# A nanobody against the pilus assembly protein PilZ

Target, PilZ from Desulfuromonadales (possibly one domain of it): MSTETLARTAARRRYLPSPLLVLRSASPAHGRVFFGYARNISRSGLYISTVNPRQPGSRFHLEVPIPPLGRCVSCVCEVVWKRDFSPACPYDPGMGMKFIDLDEDIARIIDGWVIQQEMVSAES

Starting nanobody (VHH): QVQLVESGGGLVQAEGSLRLSCLVSGDYFSLYLAGWYRQAPGKQREFVARINYEGRTKYADSVRGRFTISKDNSKKTLYLQMGSLQPEDTAVYYCRLLFTDDYWGQGTQVTVSS

Structure prediction before any mutation:
Amino acid sequence: MSTETLARTAARRRYLPSPLLVLRSASPAHGRVFFGYARNISRSGLYISTVNPRQPGSRFHLEVPIPPLGRCVSCVCEVVWKRDFSPACPYDPGMGMKFIDLDEDIARIIDGWVIQQEMVSAES
Amino acid sequence: QVQLVESGGGLVQAEGSLRLSCLVSGDYFSLYLAGWYRQAPGKQREFVARINYEGRTKYADSVRGRFTISKDNSKKTLYLQMGSLQPEDTAVYYCRLLFTDDYWGQGTQVTVSS
């Protein structure tokens, strides 16, 4: 693995023009409930667009679709920061979240997915 | 981890055809952004064609309609079918695979005679 490739993967996020619908695992009896839309993603976390951003430090069991895998990945995620609606910046309330227990192989797949988007943009 | 073996190059007359192959070892072949690049003597390496994990393709304007990129995930092989070859297509052709790392083949020479 080259130093340049490693540095790119550590810093990069993939913007999602078609956002990913993220569900929360509620309980064995209740299944999954709507949580929000992922607007960007990296190997370390994601930004969730929602009108009900949660408090930093809160943790949730999320089901995150990963299109290159063709399936969802279950992961514990923690809210790192939130952005409430503001008249001065009326865009996109939501929250940044980090993955707590993401499988390293899945993180690598996300990272490759991010890198591919950057290469395609540079060549178009 | 990943090794690439290109084949299928050679000498061909104008208007002829060749098929390049790039055999890939290693995991995750189906997830790669895979492509072909070429470099003629004294020129910079240029994009030829690519295919992503969904099978979506893109071609350089100079080859659109004449070249077809494809892949076979079960054989871990990337292909470039080159038709209507012209002398200006003469170059070393490289396969490239991008996932978390950026892998390049050693190159295969294609020479198109008039």

The site combines a helical stretch of the target, from Asp105 to Glu123, with a nonpolar patch at target Pro67, Pro68 and Leu69. The nanobody approaches with its three variable loops, CDR1, CDR2 and CDR3. Its residues are numbered sequentially, without an antibody numbering scheme. Each step makes substitutions in the nanobody and is compared with the running best, initially the starting sequence. All structures and effects come from comparing computer-predicted complexes, and none is measured.

## The three loops along the helix

Q: What do p.Tyr28Asn and p.Leu33Val in CDR1 do together with p.Arg96Gly in CDR3?

A: The variant comes out behind in the prediction and has no reliable binding pose. In the starting design, Tyr28 rests on target Ile109, Leu33 covers target Gln116, Met119 and Val120, and Arg96 forms a salt bridge with target Glu123. All three replacements are smaller, so they probably remove support along the helix.

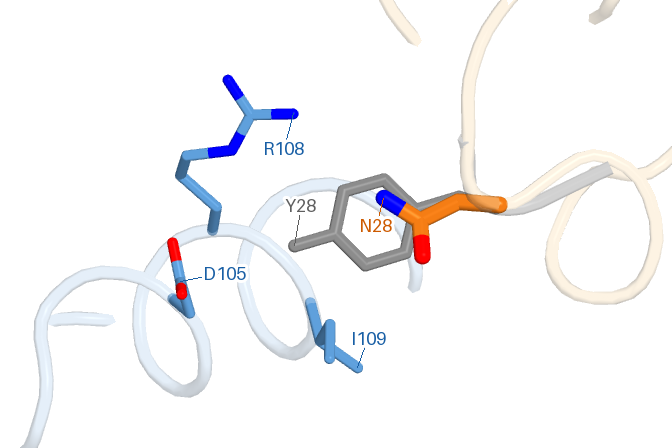
The p.Tyr28Asn substitution, overlaid on the earlier pose near target Asp105, Arg108 and Ile109, with the old side chain gray, the new one orange and target residues blue. These views use one predicted model apiece and draw its polar contacts as dashes; some don't hold up in repeat predictions, and the text doesn't count them.

Q: How does p.Leu31Val in CDR1 fare with p.Asn52Ile and p.Tyr53Trp in CDR2?

A: Predicted binding is stronger, and this becomes the running best. Val31 keeps leucine's contacts with target Pro68, Ile109 and Gln116. Ile52 meets target Val120, where asparagine had no steady partner. Tyr53 touched only target Pro68, whereas Trp53 also reaches target Pro67 and Trp113, and its backbone hydrogen-bonds to target Gln116. The added nonpolar contact plausibly outweighs losses elsewhere, including Tyr37's hydrogen bond to target Glu123.

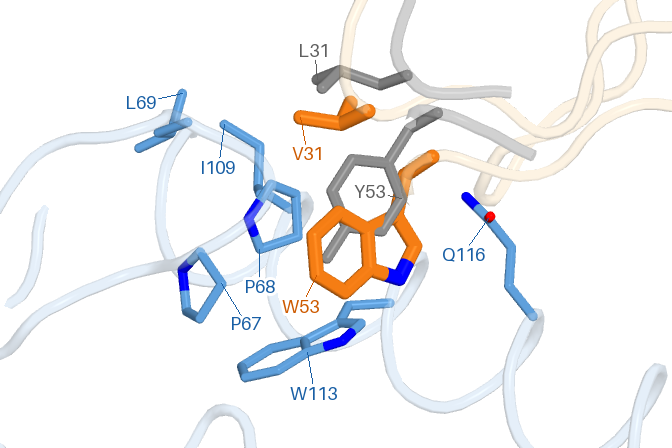
The p.Tyr53Trp and p.Leu31Val substitutions beside target Pro67, Pro68, Ile109, Trp113 and Gln116.

Q: What follows from p.Arg56Lys in CDR2 with p.Leu98Phe and p.Phe99Ile in CDR3?

A: The set is predicted to stabilize the complex and is carried forward. Lys56 lies against target Val120, which arginine only grazed. Residue 98 shifts from target Met119 to Ile115, while Ile99 keeps target Arg108 and Ile109 but loses Gly112. Val31 also gains target Leu69. Closer packing at the two aliphatic target residues, Val120 and Leu69, may help, but no substitution can take sole credit.

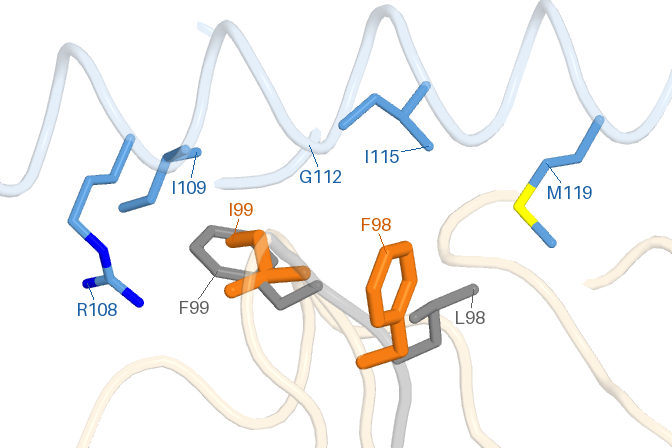
The p.Phe99Ile and p.Leu98Phe substitutions beside target Arg108, Ile109, Gly112, Ile115 and Met119.

## The two ends of the site

Q: What happens with p.Tyr28Asn in CDR1 plus p.Thr100Asn and p.Asp101Leu in CDR3?

A: Predicted binding is much weaker. Tyr28 now spans target Leu69, Asp105 and Ile109, and asparagine retains only Ile109. Uncharged Leu101 forfeits aspartate's salt bridge with target Arg108. Asn100 gains a hydrogen bond to that arginine's backbone, apparently too little compensation.

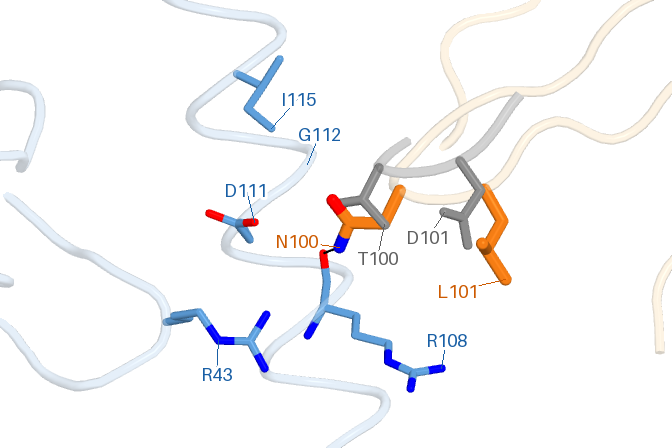
The p.Thr100Asn and p.Asp101Leu substitutions near target Arg108, Asp111, Gly112 and Ile115.

Q: How does p.Tyr28Ser in CDR1 combine with p.Arg50Leu and p.Lys58Gln in CDR2?

A: The variant falls far behind in the prediction, with no dependable pose. Serine is probably too short to cover tyrosine's patch. At the other end, Arg50's salt bridge and Lys58's contact both involve target Glu123, and neutral replacements cannot complement its charge.

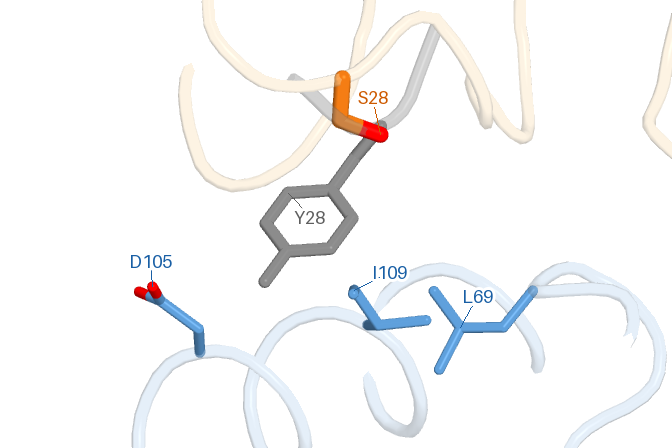
The p.Tyr28Ser substitution, overlaid on the earlier pose near target Leu69, Asp105 and Ile109.

Q: What is the effect of p.Tyr28Phe and p.Ser30Asn in CDR1 with p.Ile52Thr in CDR2?

A: They are predicted to destabilize the complex considerably. Phe28, lacking the hydroxyl, keeps target Leu69 and Ile109 but loses Asp105. Asn30 preserves serine's hydrogen bond to the backbone of target Pro68. The smaller, more polar Thr52 only skims target Val120, and Val31 loses target Leu69, so thinner packing is a likely cause.

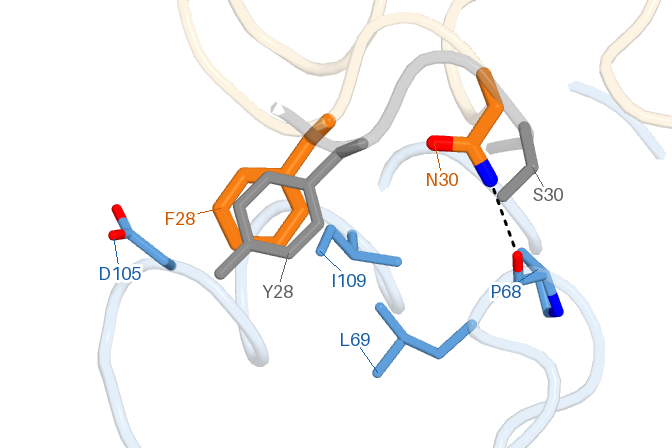
The p.Tyr28Phe and p.Ser30Asn substitutions beside target Pro68, Leu69, Asp105 and Ile109.

## CDR2, the proline pair and target Val120

Q: Where does p.Tyr28Phe in CDR1 lead with p.Trp53Met and p.Lys58Arg in CDR2?

A: It leads to much weaker predicted binding. Flexible Met53 still touches target Pro68, Trp113 and Gln116 but misses Pro67. Phe28 and Val31 both lose target Leu69, and Ser30 loses its hydrogen bond to target Pro68. This loosening seems to matter more than Arg58's new salt bridge with target Glu123 or Glu54's new hydrogen bond to target Trp113.

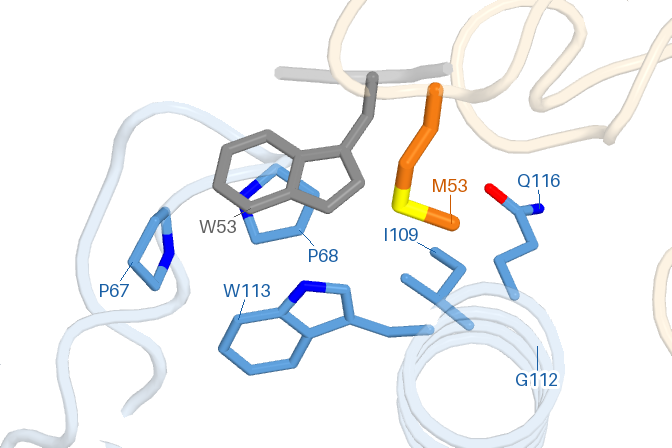
The p.Trp53Met substitution beside target Pro67, Pro68, Trp113 and Gln116.

Q: What if p.Val31Leu, p.Ile52Asn and p.Trp53Tyr restore three starting residues in CDR1 and CDR2?

A: The design comes out far behind in the prediction and cannot be placed reliably. The reversal gives up Ile52's nonpolar contact with target Val120 and Trp53's broad ring over the target's prolines. It supports the value of the trio without separating its members.

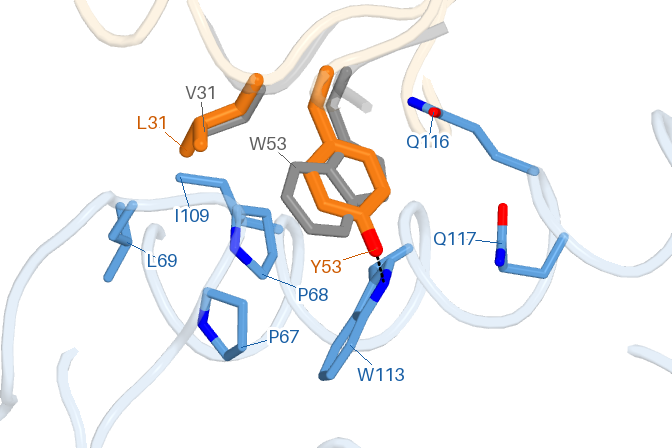
The p.Trp53Tyr and p.Val31Leu substitutions near target Pro67, Pro68, Leu69, Trp113 and Gln116.

Q: How do p.Ile52Trp and p.Glu54Trp in CDR2 perform with p.Phe98Leu in CDR3?

A: Predicted binding is weaker. Trp52 keeps target Val120, adds Gln116 and Glu123, and hydrogen-bonds to the Gln116 backbone. Trp54 reaches target Gln116, Gln117 and Val120, where glutamate had no steady contact. Leu98 loses target Ile115 and finds no lasting partner. With so much contact gained, the contacts do not readily explain the decline.

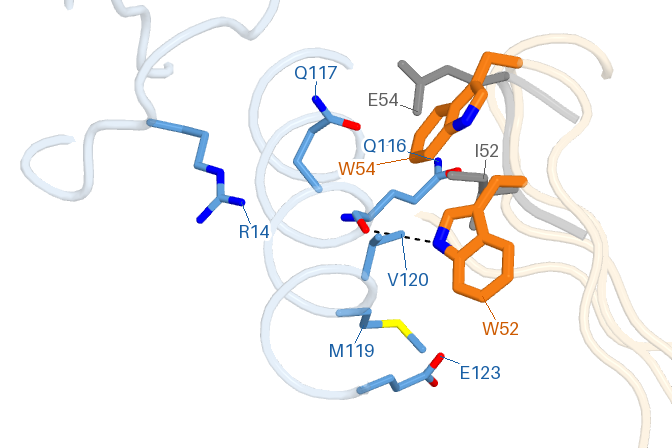
The p.Ile52Trp and p.Glu54Trp substitutions beside target Gln116, Gln117, Val120 and Glu123.

Q: What comes of p.Trp53Ser and p.Lys58Asp in CDR2 with p.Thr100Glu in CDR3?

A: The combination is predicted to destabilize the complex greatly, and no credible pose emerges. Serine offers little surface for target Pro67, Pro68 and Trp113. Asp58 and Glu100 may also be repelled, since the residues they replace lie near target Glu123 and Asp111, respectively.

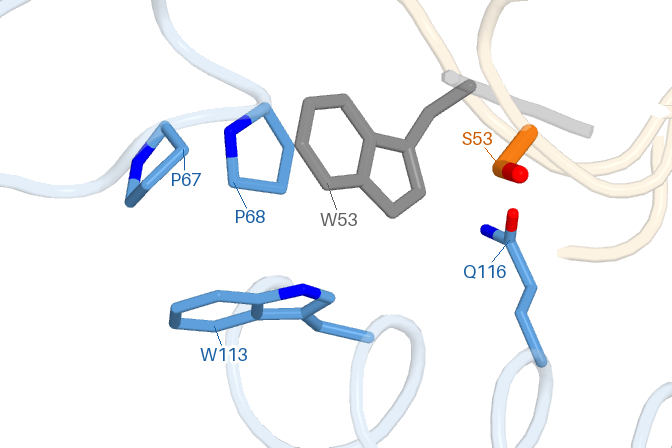
The p.Trp53Ser substitution, overlaid on the earlier pose near target Pro67, Pro68, Trp113 and Gln116.

Q: How do p.Ile52Thr and p.Trp53Phe in CDR2 fare with p.Thr100Leu in CDR3?

A: They come out behind in the prediction. Phe53 keeps tryptophan's partners, suggesting that another aromatic ring can fit there. Thr52 again loosens the contact with target Val120. Leu100 settles on target Arg108 and Asp111, which threonine only brushed, but Ile99 trades target Arg108 and Ile109 for Gly112. Either loss of packing could contribute.

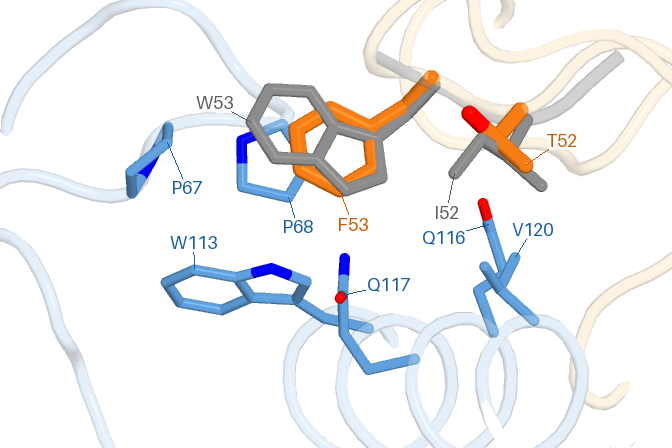
The p.Trp53Phe and p.Ile52Thr substitutions beside target Pro67, Pro68, Trp113, Gln116 and Val120.

Q: What results from p.Ile52Val, p.Lys56Arg and p.Lys58Tyr, all in CDR2?

A: Predicted binding is far weaker. Val52, one carbon shorter, scarcely reaches target Val120, and Arg56 loses that contact altogether. Tyr58 moves onto target Val120 but leaves target Glu123. One ring apparently cannot replace two packing contacts and a positive charge near the glutamate.

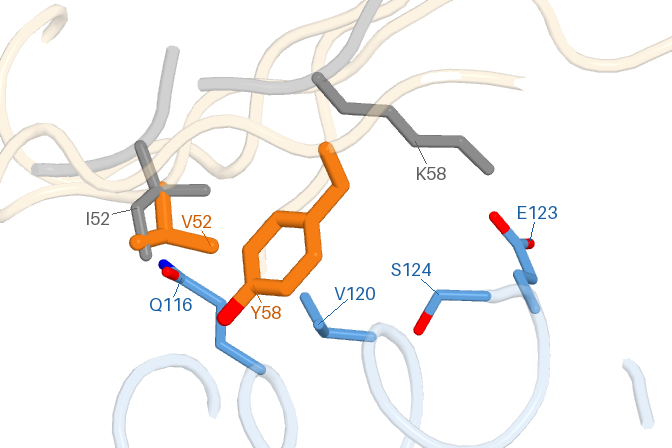
The p.Ile52Val and p.Lys58Tyr substitutions near target Gln116, Val120 and Glu123.

Q: What do p.Val31Ile, p.Ile52Leu and p.Thr100Ser, one in each loop, do?

A: The variant comes out well behind in the prediction and lacks a trustworthy pose. Val31 sits among target Pro68, Leu69 and Ile109, Ile52 meets target Val120, and Thr100 makes only glancing contacts. The first two substitutions stay nonpolar, so size and branching may matter, though there are no reliable new contacts to confirm this.

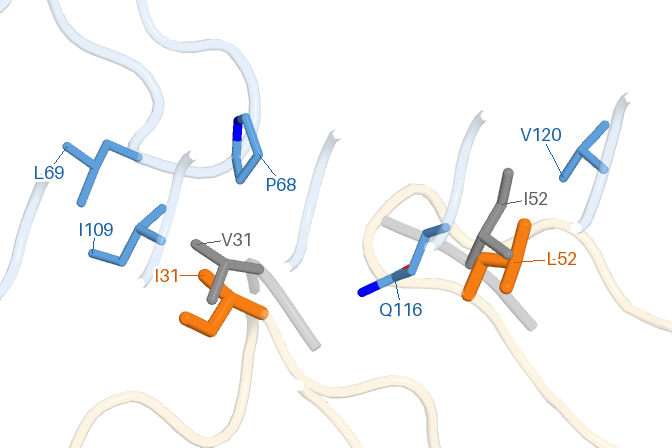
The p.Val31Ile and p.Ile52Leu substitutions near target Pro68, Leu69, Ile109, Gln116 and Val120.

## CDR3 and the helix face

Q: How does CDR3 respond to p.Phe98Leu, p.Ile99Phe and p.Thr100Pro?

A: The variant comes out ahead in the prediction and becomes the running best. Phe99 lies across target Gly112, Ile115, Gln116 and Met119, with a backbone hydrogen bond to Gln116. Pro100 takes over Ile99's former partners, target Arg108 and Ile109. Leu98 gives up target Ile115 and only grazes Gln116, and Tyr28 loses target Asp105. Because Leu98 and Phe99 are the starting residues, the new placement suggests that rigid proline reshapes the loop, letting the ring lie where the target's glycine leaves room.

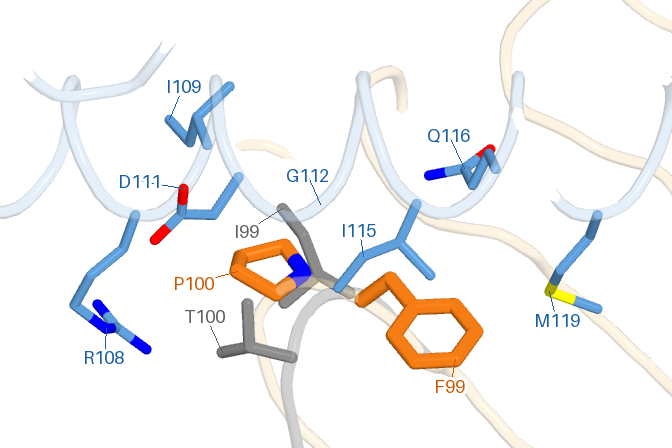
The p.Ile99Phe and p.Thr100Pro substitutions beside target Arg108, Ile109, Gly112, Ile115, Gln116 and Met119.

Q: What happens when p.Val31Ile and p.Ile52Thr accompany p.Pro100Ile?

A: Predicted binding is much weaker, and the pose shifts. Ile31 loses target Leu69, Thr52 hardly touches target Val120, and Ile100 exchanges target Ile109 for Asp111. Phe99 gains target Arg108 and Ile109, but Ser30, Lys56 and Lys58 lose interactions with target Pro68, Val120 and Glu123, respectively. The shift appears to weaken both ends of the interface.

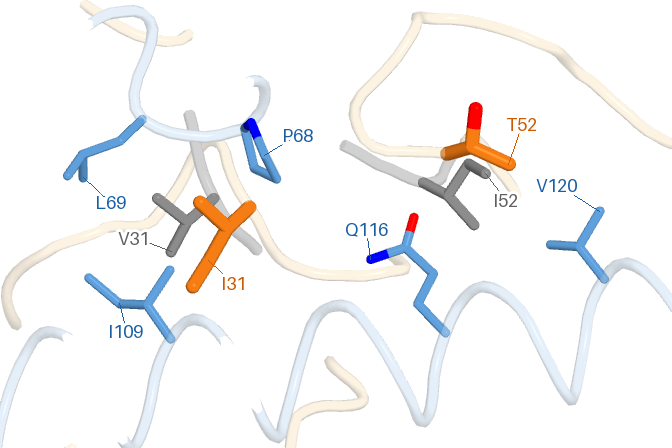
The p.Val31Ile and p.Ile52Thr substitutions near target Pro68, Leu69, Ile109, Gln116 and Val120.

Q: How do p.Arg50Lys and p.Ile52Leu in CDR2 work with p.Pro100Ala in CDR3?

A: They are predicted to destabilize the complex substantially, leaving the pose unresolved. Lysine keeps the charge but may not reproduce Arg50's salt bridge with target Glu123. Leucine branches differently from the isoleucine at target Val120, and alanine lacks the ring that rests on target Arg108 and Ile109. Any of these could be responsible.

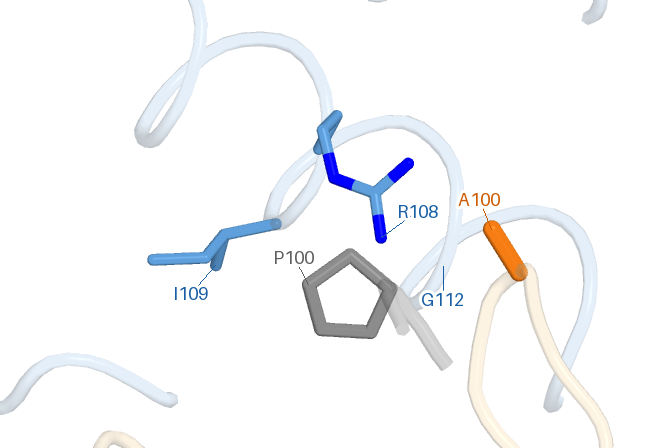
The p.Pro100Ala substitution near target Arg108, Ile109 and Gly112.

## The whole interface

The best design overall comes from p.Phe98Leu, p.Ile99Phe and p.Thr100Pro, added to the two earlier accepted steps. Its sequence is: QVQLVESGGGLVQAEGSLRLSCLVSGDYFSVYLAGWYRQAPGKQREFVARIIWEGKTKYADSVRGRFTISKDNSKKTLYLQMGSLQPEDTAVYYCRLLFPDDYWGQGTQVTVSS

Its net substitutions are p.Leu31Val, p.Asn52Ile, p.Tyr53Trp, p.Arg56Lys and p.Thr100Pro. Predicted binding is far stronger than at the start, and the interface is modelled with confidence.

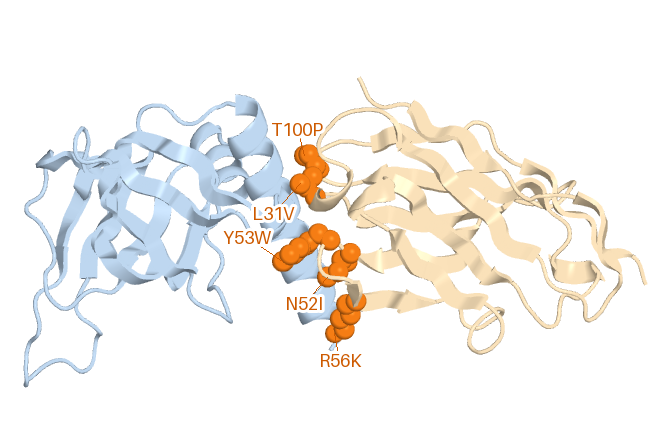
The final complex, with the target pale blue, the nanobody pale orange and the side chains that differ from the start as orange spheres.

Since substitutions always come in groups, preferences at single positions are inferences. The predictions favor a close-fitting, largely nonpolar core. In the nanobody, that means Tyr28 and compact Val31 against target Leu69 and Ile109, and a broad aromatic ring, Trp53, over target Pro67, Pro68 and Trp113. Ile52 and Lys56 cover target Val120, Leu33 and Phe99 meet target Gln116 and Met119, and Pro100 rests on target Arg108 and Ile109.

They also favor polar partners for this core. Target Gln116 hydrogen-bonds to the nanobody backbone at positions 31, 53 and 99, and Ser30 bonds to the backbone of target Pro68. Positive Arg50 and Lys58 pair with target Glu123, and negative Asp101 pairs with target Arg108.

The predictions disfavor small polar residues at nanobody positions 28, 52 and 53, loss of the complementary charges, and simply adding bulk to CDR2. Even conservative swaps at 31 and 52 appear only in variants that fall behind, so this target seems to want a precise shape as well as a nonpolar surface.